# Mutating a minibinder against a MerR family regulator

The target is a MerR family transcriptional regulator from Actinomycetes.

Target sequence: MRIGELARRTGISARMLRYYEEQGLIAPQRGDNGYRGYDEALIERAEKIRCFLDAGVPTRAIAPMLHCIERSHEVIPGTASELRAMLVRDRMTERIDSLERNRTALTDLIHTMDREEARTTTPA

Starting binder: MLSLSELEEKAREYIKKADSVETVEEYKAINDEMFAKYGKQAALIGMLYVKFRLKQIDDPNTPPEIKEKAQKHIELATELSNQ

Modelled complex:
């Protein structure tokens, strides 16, 4: 199938699918006719890539994770659910840590503003 | 069949083995050993390995030499995936 059909089948934009290709995460099938084609197996692979990206996995780590799944030739159902839960938990932890850093930065700013206010309002 | 916590321990053991490896051929050898030993569960061990390497890279408290090694080993795993 062409990239536009793959995009319709997966709900992933053609722009994102080309990005996946540039990153080496998907490859068109080698065709005897010289045309680029994407086989049906790439639907599931593209959806897995999207799942990893949505869970916050950096692009550079997606290929080795896909390799682990594809090498087994079968994903144990509990394994997929456990990995997704772990990825979601880790994404939630990352958001909590980011919010904590933002809160700390704001607290420091407030303390700086309080010191500046004290200096400007203190009589000489 | 290993529990999730036992699989995590195996992934930590895999990190130690991988830390002594420098080429994709050496990495492939330890990867092949893992799959031979754990079968279908090796997939989760491998993904937990990658997850732990990401944490090493992303943790601001990780020493720079350890971050560099973790990044190198993600690249080795990626190179293997392209074979």
């Amino acid at each position: 199938m062409r990239i536009g059909e793959l995009a319709r089948r997966t709900g992933i934009s053609a722009r994102m699918l080309r990005y996946y290709e540039e990153q080496g995460l998907i490859a068109p099938q080698r065709g005897d006719n010289g045309y680029r084609g994407y086989d049906e197996a790439l639907i599931e692979r593209a959806e897995k890539i999207r799942c990893f990206l949505d869970a916050g996995v950096p692009t550079r780590a997606i290929a080795p994770m896909l390799h682990c799944i594809e090498r087994s030739h079968e994903v144990i159902p509990g394994t997929a659910s456990e990995l997704r839960a772990m990825l979601v938990r880790d994404r939630m932890t990352e958001r909590i840590d980011s919010l904590e850093r933002n809160r700390t930065a704001l607290t420091d700013l407030i303390h700086t503003m309080d010191r500046e206010e004290a200096r400007t309002t203190t009589p000489a | 069949m290993l529990s999730l916590s036992e699989l995590e321990e195996k992934a930590r053991e895999y990190i130690k083995k991988a830390d002594s490896v420098e080429t994709v051929e050496e990495y492939k050898a330890i990867n092949d050993e893992m799959f031979a030993k754990y079968g279908k569960q090796a997939a989760l061990i491998g993904m937990l390995y990658v997850k732990f390497r990401l944490k090493q890279i992303d943790d601001p408290n990780t020493p720079p030499e350890i971050k560099e090694k973790a990044q190198k080993h993600i690249e080795l795993a990626t190179e293997l995936s392209n074979q």

Every structure and outcome here is a computed prediction, and no affinity has been measured.

1. The first candidate is L44Y + M47K + Q71D. The binder's Leu44 rests on target Thr79, Met47 sits among the target's Phe52, Met65, Cys68, Ile69 and Leu83, and Gln71 grazes target Arg60. Predicted binding is reduced, and the starting design remains the running best. The complex cannot be modelled reliably. Burying lysine's charge in such a greasy pocket is a plausible cause, though the other mutations may contribute.

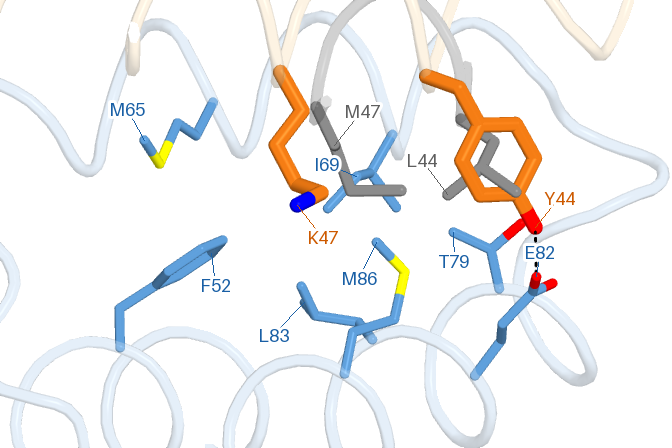
M47K and L44Y near target Met65, Ile69, Thr79 and Leu83, with old side chains in gray, new ones in orange and target residues in blue. These views use one predicted model apiece and draw its polar contacts as dashes; a bond that most other predictions lack is treated as absent in the text.

2. M47P changes only the methionine in that hydrophobic pocket, on the binder's third helix. The result is a predicted gain, making this the running best. Pro47 gives up target Phe52 but keeps Met65, Cys68, Ile69 and Leu83, while binder Leu48 now reaches Leu83. Proline often disrupts helices, but here its compact, nonpolar ring may let the surfaces settle together.

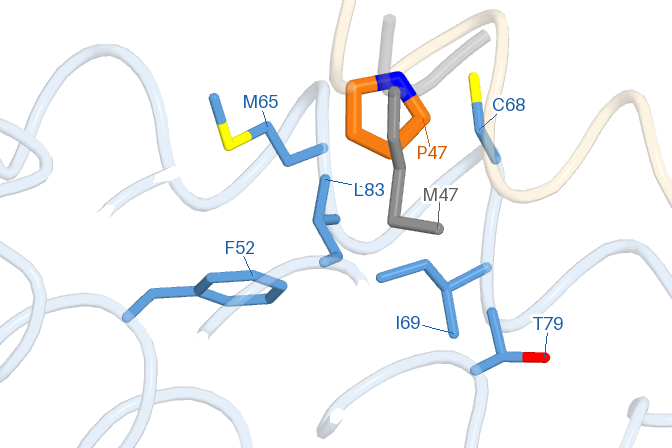
M47P with target Phe52, Met65, Cys68, Ile69 and Leu83.

3. Next comes N31W + L48Y + K51M. The binder's Asn31 hydrogen-bonds to target Arg71, Leu48 lies against target Leu83 and Met86, and Lys51 touches target Leu87 and forms a salt bridge with Asp90. Predicted binding is essentially unchanged, so the running best stays. Trp31 meets the target's His67 and Cys68, Tyr48 keeps only Met86, and Met51 touches Pro58, Met65 and Leu87. New nonpolar contacts may offset the lost polar ones and Pro47's looser fit.

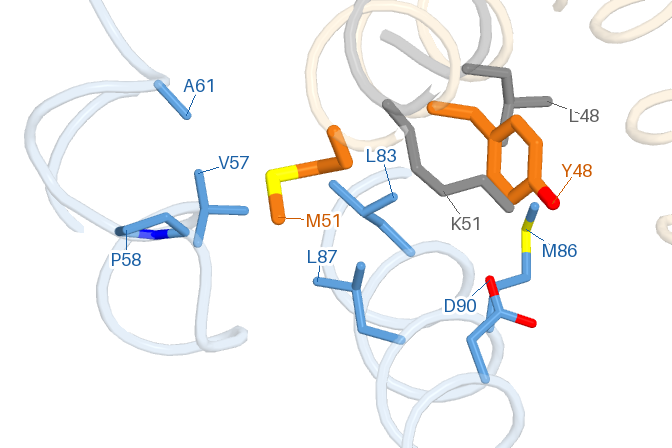
K51M and L48Y near target Pro58, Met86, Leu87 and Asp90.

4. L4E replaces a first-helix leucine that leans on target Met86. Predicted affinity holds about level, and the mutation is not kept. Glu4 still touches Met86 and adds a salt bridge to target Arg89, but some packing elsewhere disappears, including Pro47 against target Ile69, perhaps cancelling any benefit.

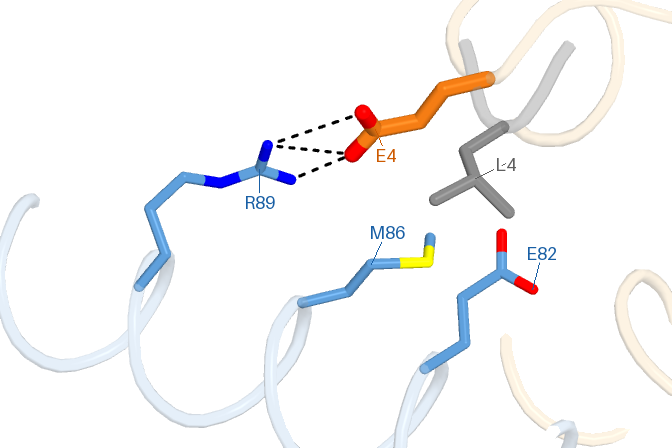
L4E with target Glu82, Met86 and Arg89.

5. K40R + S81A alters the binder's Lys40, which lies against target Ile76, and Ser81, which touches target His67. The computed effect is negligible, and neither is carried forward. Arg40 keeps Ile76, while Ala81 touches both His67 and target Ala63. Both swaps are conservative, retaining a long positive side chain and a small one, which may explain the tolerance.

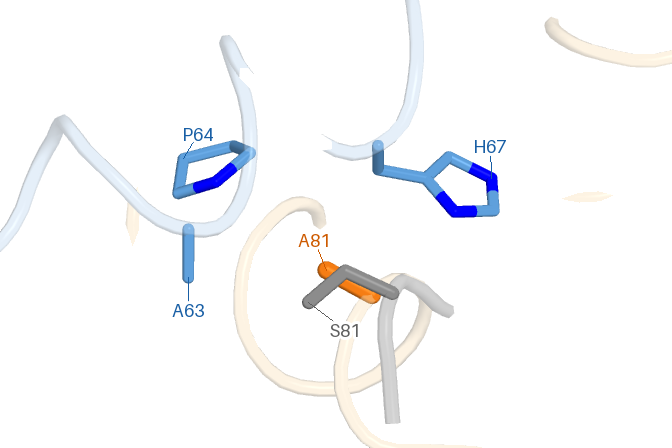
S81A with target Ala63, Pro64 and His67.

6. In F35L + I57Y, the binder's second-helix Phe35 starts out against target Cys68 and Arg71, and Ile57 only brushes target Arg60. A large predicted loss follows, and the pair is dropped. No dependable binding arrangement emerges. Leucine lacks the flat ring that can lie along an arginine, but the bulkier Tyr57 could also be responsible.

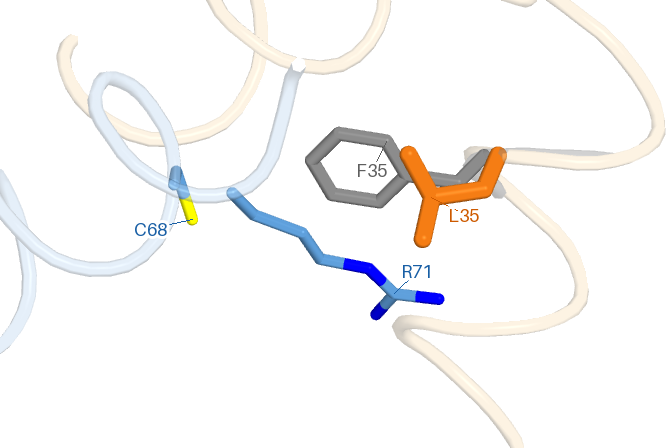
F35L, laid onto the earlier design's pose, with target Cys68 and Arg71.

7. L44M + K55R changes two third-helix residues. Leu44 contacts the target's Thr79 and Leu83, while Lys55 has only glancing contact with its Asp90 and Glu94. Predicted affinity increases, and both mutations join the running best. Met44 keeps its neighbors and adds target Glu82, and Arg55 forms a salt bridge with Glu94. Each side chain reaches farther than its predecessor, so either or both could be helping.

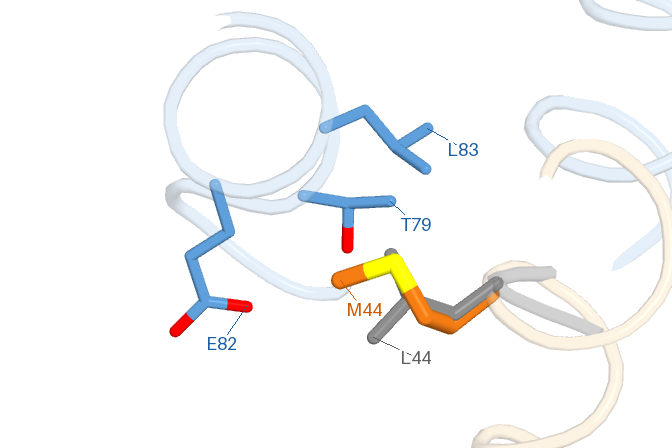
L44M with target Thr79, Glu82 and Leu83.

8. The next candidate is I30F + M44V + P47F. The binder's Ile30 has no lasting target contact, Met44 spans target Thr79, Glu82 and Leu83, and Pro47 occupies the hydrophobic pocket. The combination is computed to be strongly unfavorable and is discarded. Phe30 stays off the interface, and Val44 hardly reaches Thr79 and Leu83. Phe47 gains target Phe52 and Leu87 but loses Cys68, and binder Phe35 and Ala77 lose contacts too. The big ring may wedge the surfaces apart while the short valine leaves a gap.

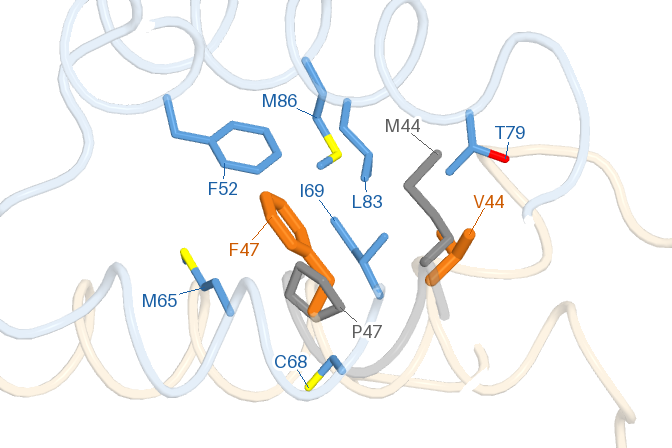
P47F and M44V near target Phe52, Met65, Ile69, Thr79 and Leu83.

9. D32G + F35L + R55M involves the binder's Asp32 and Arg55, which form salt bridges with target Arg71 and Glu94 respectively, and Phe35, which lies on Cys68 and Arg71. Predicted binding is sharply reduced, leaving the running best in place. The binder's placement becomes uncertain. Removing both an acid and a ring from around Arg71 may be costly, though the charge at position 55 goes as well.

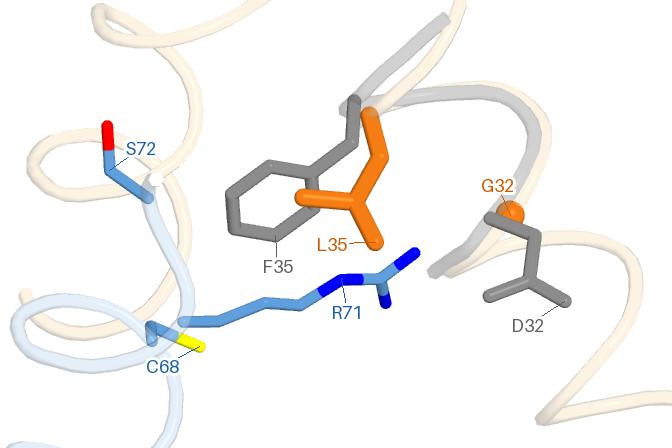
F35L and D32G, laid onto the earlier design's pose, with target Cys68, Arg71 and Ser72.

10. K51I + K67A replaces two binder lysines. Lys51 touches target Leu87 and pairs with Asp90, but also sits near the like-charged Arg89; Lys67 makes no regular target contact. The predicted outcome is a tie, and the running best stands. Ile51 keeps Leu87, Ala67 stays clear, and binder Tyr27 and Asn31 gain hydrogen bonds to target His67 as Pro47 loses much of its packing. Losing an attraction and a repulsion together may roughly balance out.

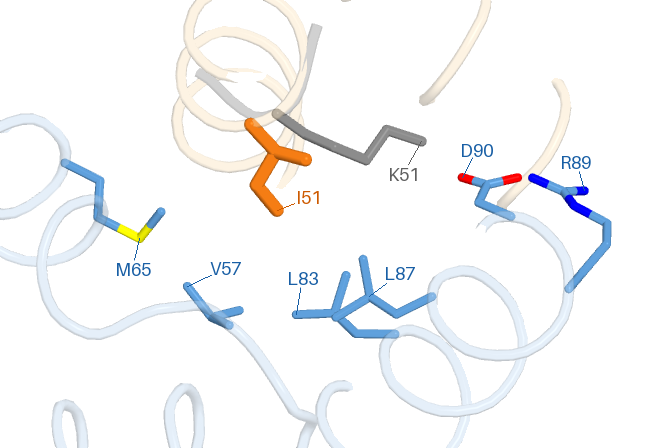
K51I with target Leu87, Arg89 and Asp90.

11. Now consider E8P + F35M + S81G. The binder's Glu8 touches target Met86 and pairs with Arg89, close to the like-charged Asp90. Phe35 covers target Cys68 and Arg71, and Ser81 meets Ala63 and His67. These mutations are expected to hurt badly and are not kept. The modelled complex is unreliable. Proline and glycine can destabilize helices and the aromatic ring is gone, so several causes are possible.

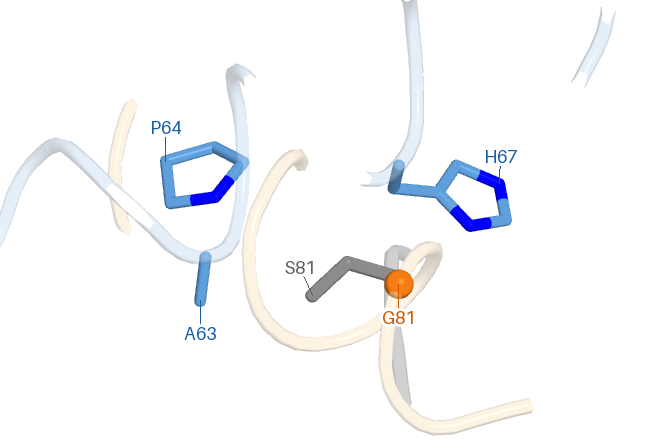
S81G with target Ala63, Pro64 and His67.

12. K40P + G46L + R55E lies entirely on the third helix. Lys40 pairs with target Glu74 and touches Ile76, Gly46 skims target Cys68, and Arg55 pairs with target Glu94. Predicted affinity decreases steeply, so the candidate is set aside. Pro40 and Glu55 make no lasting contact, Leu46 presses against Cys68, and the binder shifts. Lost salt bridges and crowding where glycine left room are both plausible explanations.

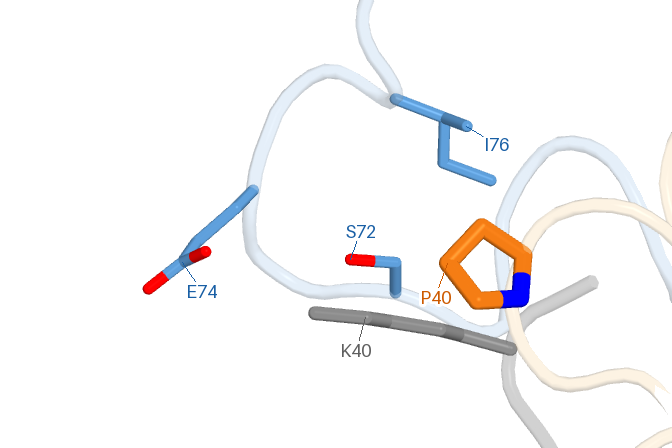
K40P with target Ser72, Glu74 and Ile76.

13. F52L shrinks the binder's own Phe52, which has no persistent contact with the target. Predicted binding stays much the same, and phenylalanine is retained. Leu52 also sits outside the interface, which probably explains the indifference.

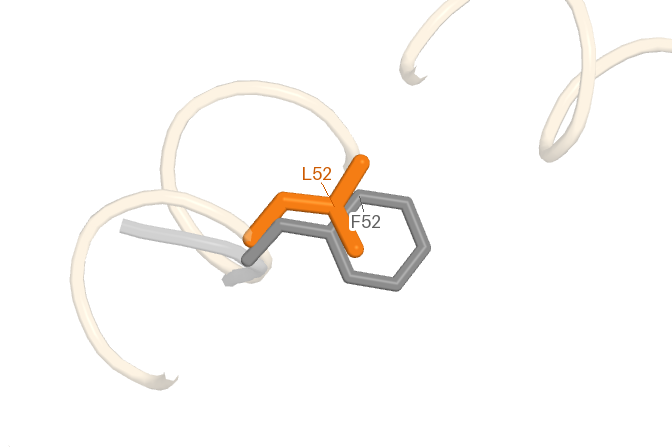
F52L, with no target residue close enough to draw.

14. K40H replaces the binder lysine that pairs with target Glu74 and rests on Ile76. The prediction shows no real change, so Lys40 stays. His40 keeps the Ile76 contact without the salt bridge, suggesting that this charge pair contributes little.

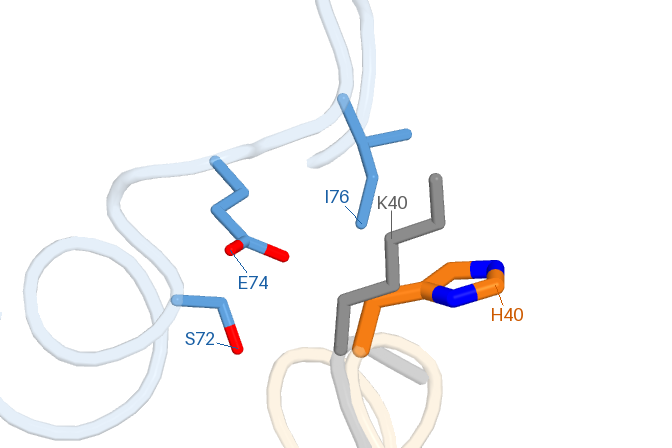
K40H with target Ser72, Glu74 and Ile76.

15. In L48F + A77V + S81M, the binder's Leu48 touches target Leu83 and Met86. On its fourth helix, Ala77 meets target Pro64, and Ser81 meets Ala63 and His67. This is a heavy predicted loss, and the running best holds. No trustworthy arrangement is found. Since the similarly bulky Tyr48 was tolerated in candidate 3, crowding at positions 77 and 81 seems the likelier cause.

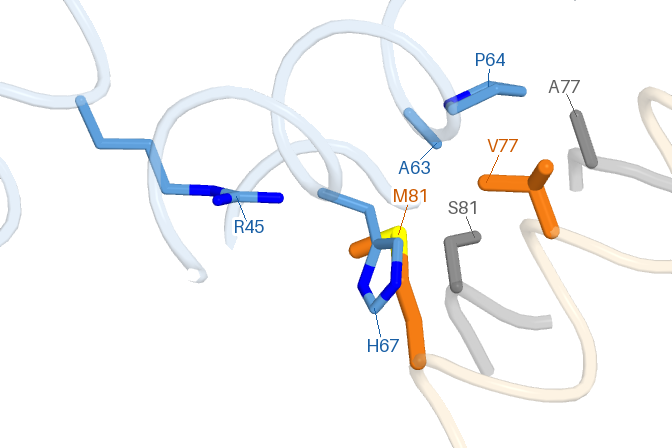
S81M and A77V near target Ala63, Pro64 and His67.

16. N31V + K37E + A43Q changes the binder's Asn31, hydrogen-bonded to target Arg71, its Lys37, which is off the interface, and its Ala43, which touches target Ile69. Predicted binding is improved, and all three enter the running best. Val31 only grazes target Cys68 and Arg71, and Glu37 makes no steady contact. Gln43 lies against Ile69 and Val75 and hydrogen-bonds to Ser72 and the backbone of Glu74 and Ile76. Its amide suits this target loop and is a likely contributor, though it is not tested alone.

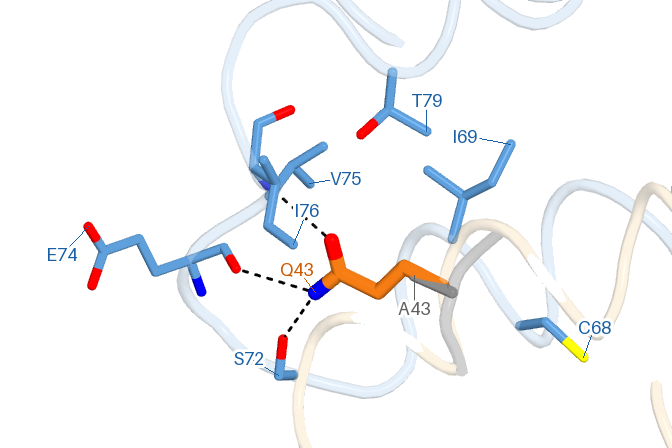
A43Q with target Ile69, Ser72, Glu74, Val75 and Ile76.

17. Q43A + M44I replaces the binder glutamine bonded to that loop and the methionine lying across target Thr79, Glu82 and Leu83. The pair is computed to be unfavorable and is dropped. Ala43 makes only faint contacts, and Ile44 keeps just Thr79. Both new side chains probably lack the reach of the old ones, and their separate costs are unknown.

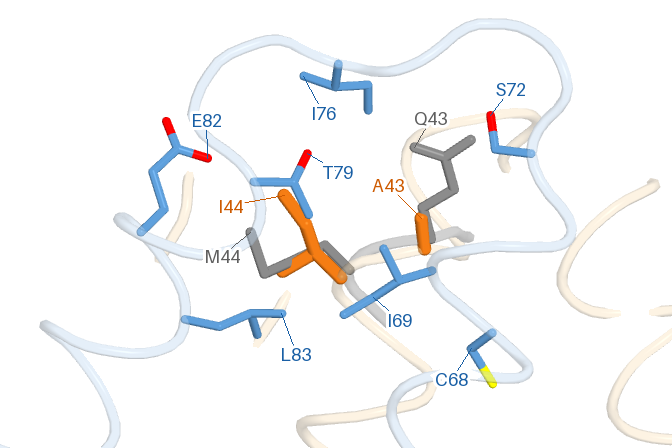
Q43A and M44I near target Ile69, Ser72, Ile76, Thr79 and Leu83.

18. I74V trims a fourth-helix isoleucine that rests against target Arg60. Predicted affinity is about the same, and Ile74 stays. Val74 only brushes Arg60, so close packing here appears to matter little.

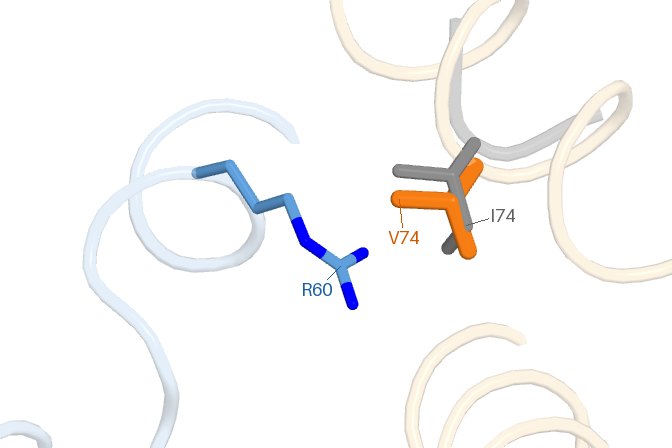
I74V with target Arg60.

The overall best is candidate 16, carrying N31V + K37E + A43Q + L44M + M47P + K55R. Its predicted binding is far better than the starting design's, and its interface is modelled with confidence.

Final binder: MLSLSELEEKAREYIKKADSVETVEEYKAIVDEMFAEYGKQAQMIGPLYVKFRLRQIDDPNTPPEIKEKAQKHIELATELSNQ

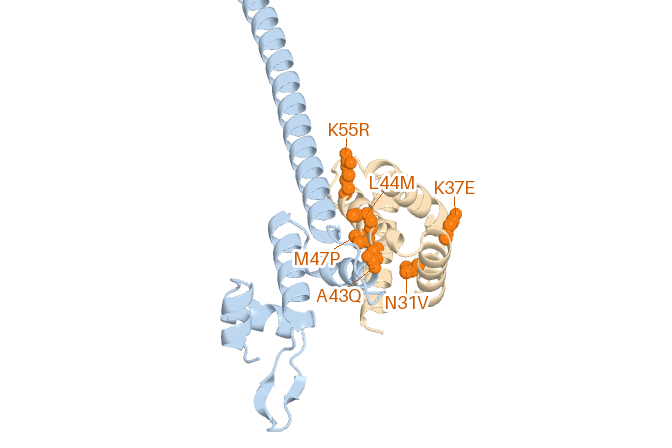
The final complex, with the target in pale blue, the binder in pale orange and side chains that differ from the start as orange spheres.

The predictions favor a binder whose third helix covers the target's hydrophobic patch of Met65, Cys68, Ile69 and Leu83. Binder position 47 does best with compact, nonpolar proline, the only gain traced to a single mutation. Nearby, the favored design has a long, flexible methionine at 44 and a glutamine at 43 that hydrogen-bonds to the target's Ser72 to Ile76 loop.

Around this core, the predictions favor keeping binder Phe35 and Asp32 against target Arg71, and small residues at 46, 77 and 81. Arg55 arrives with a predicted gain, although its salt bridge to target Glu94 is not among the final design's contacts. Binder positions 4, 40, 51, 52 and 74 tolerate some change.

They disfavor lysine or phenylalanine at 47, valine or isoleucine at 44, losing the ring at 35, and added bulk facing target Pro64 and His67. Each of these warnings comes from combined mutations, so none is pinned to a single residue.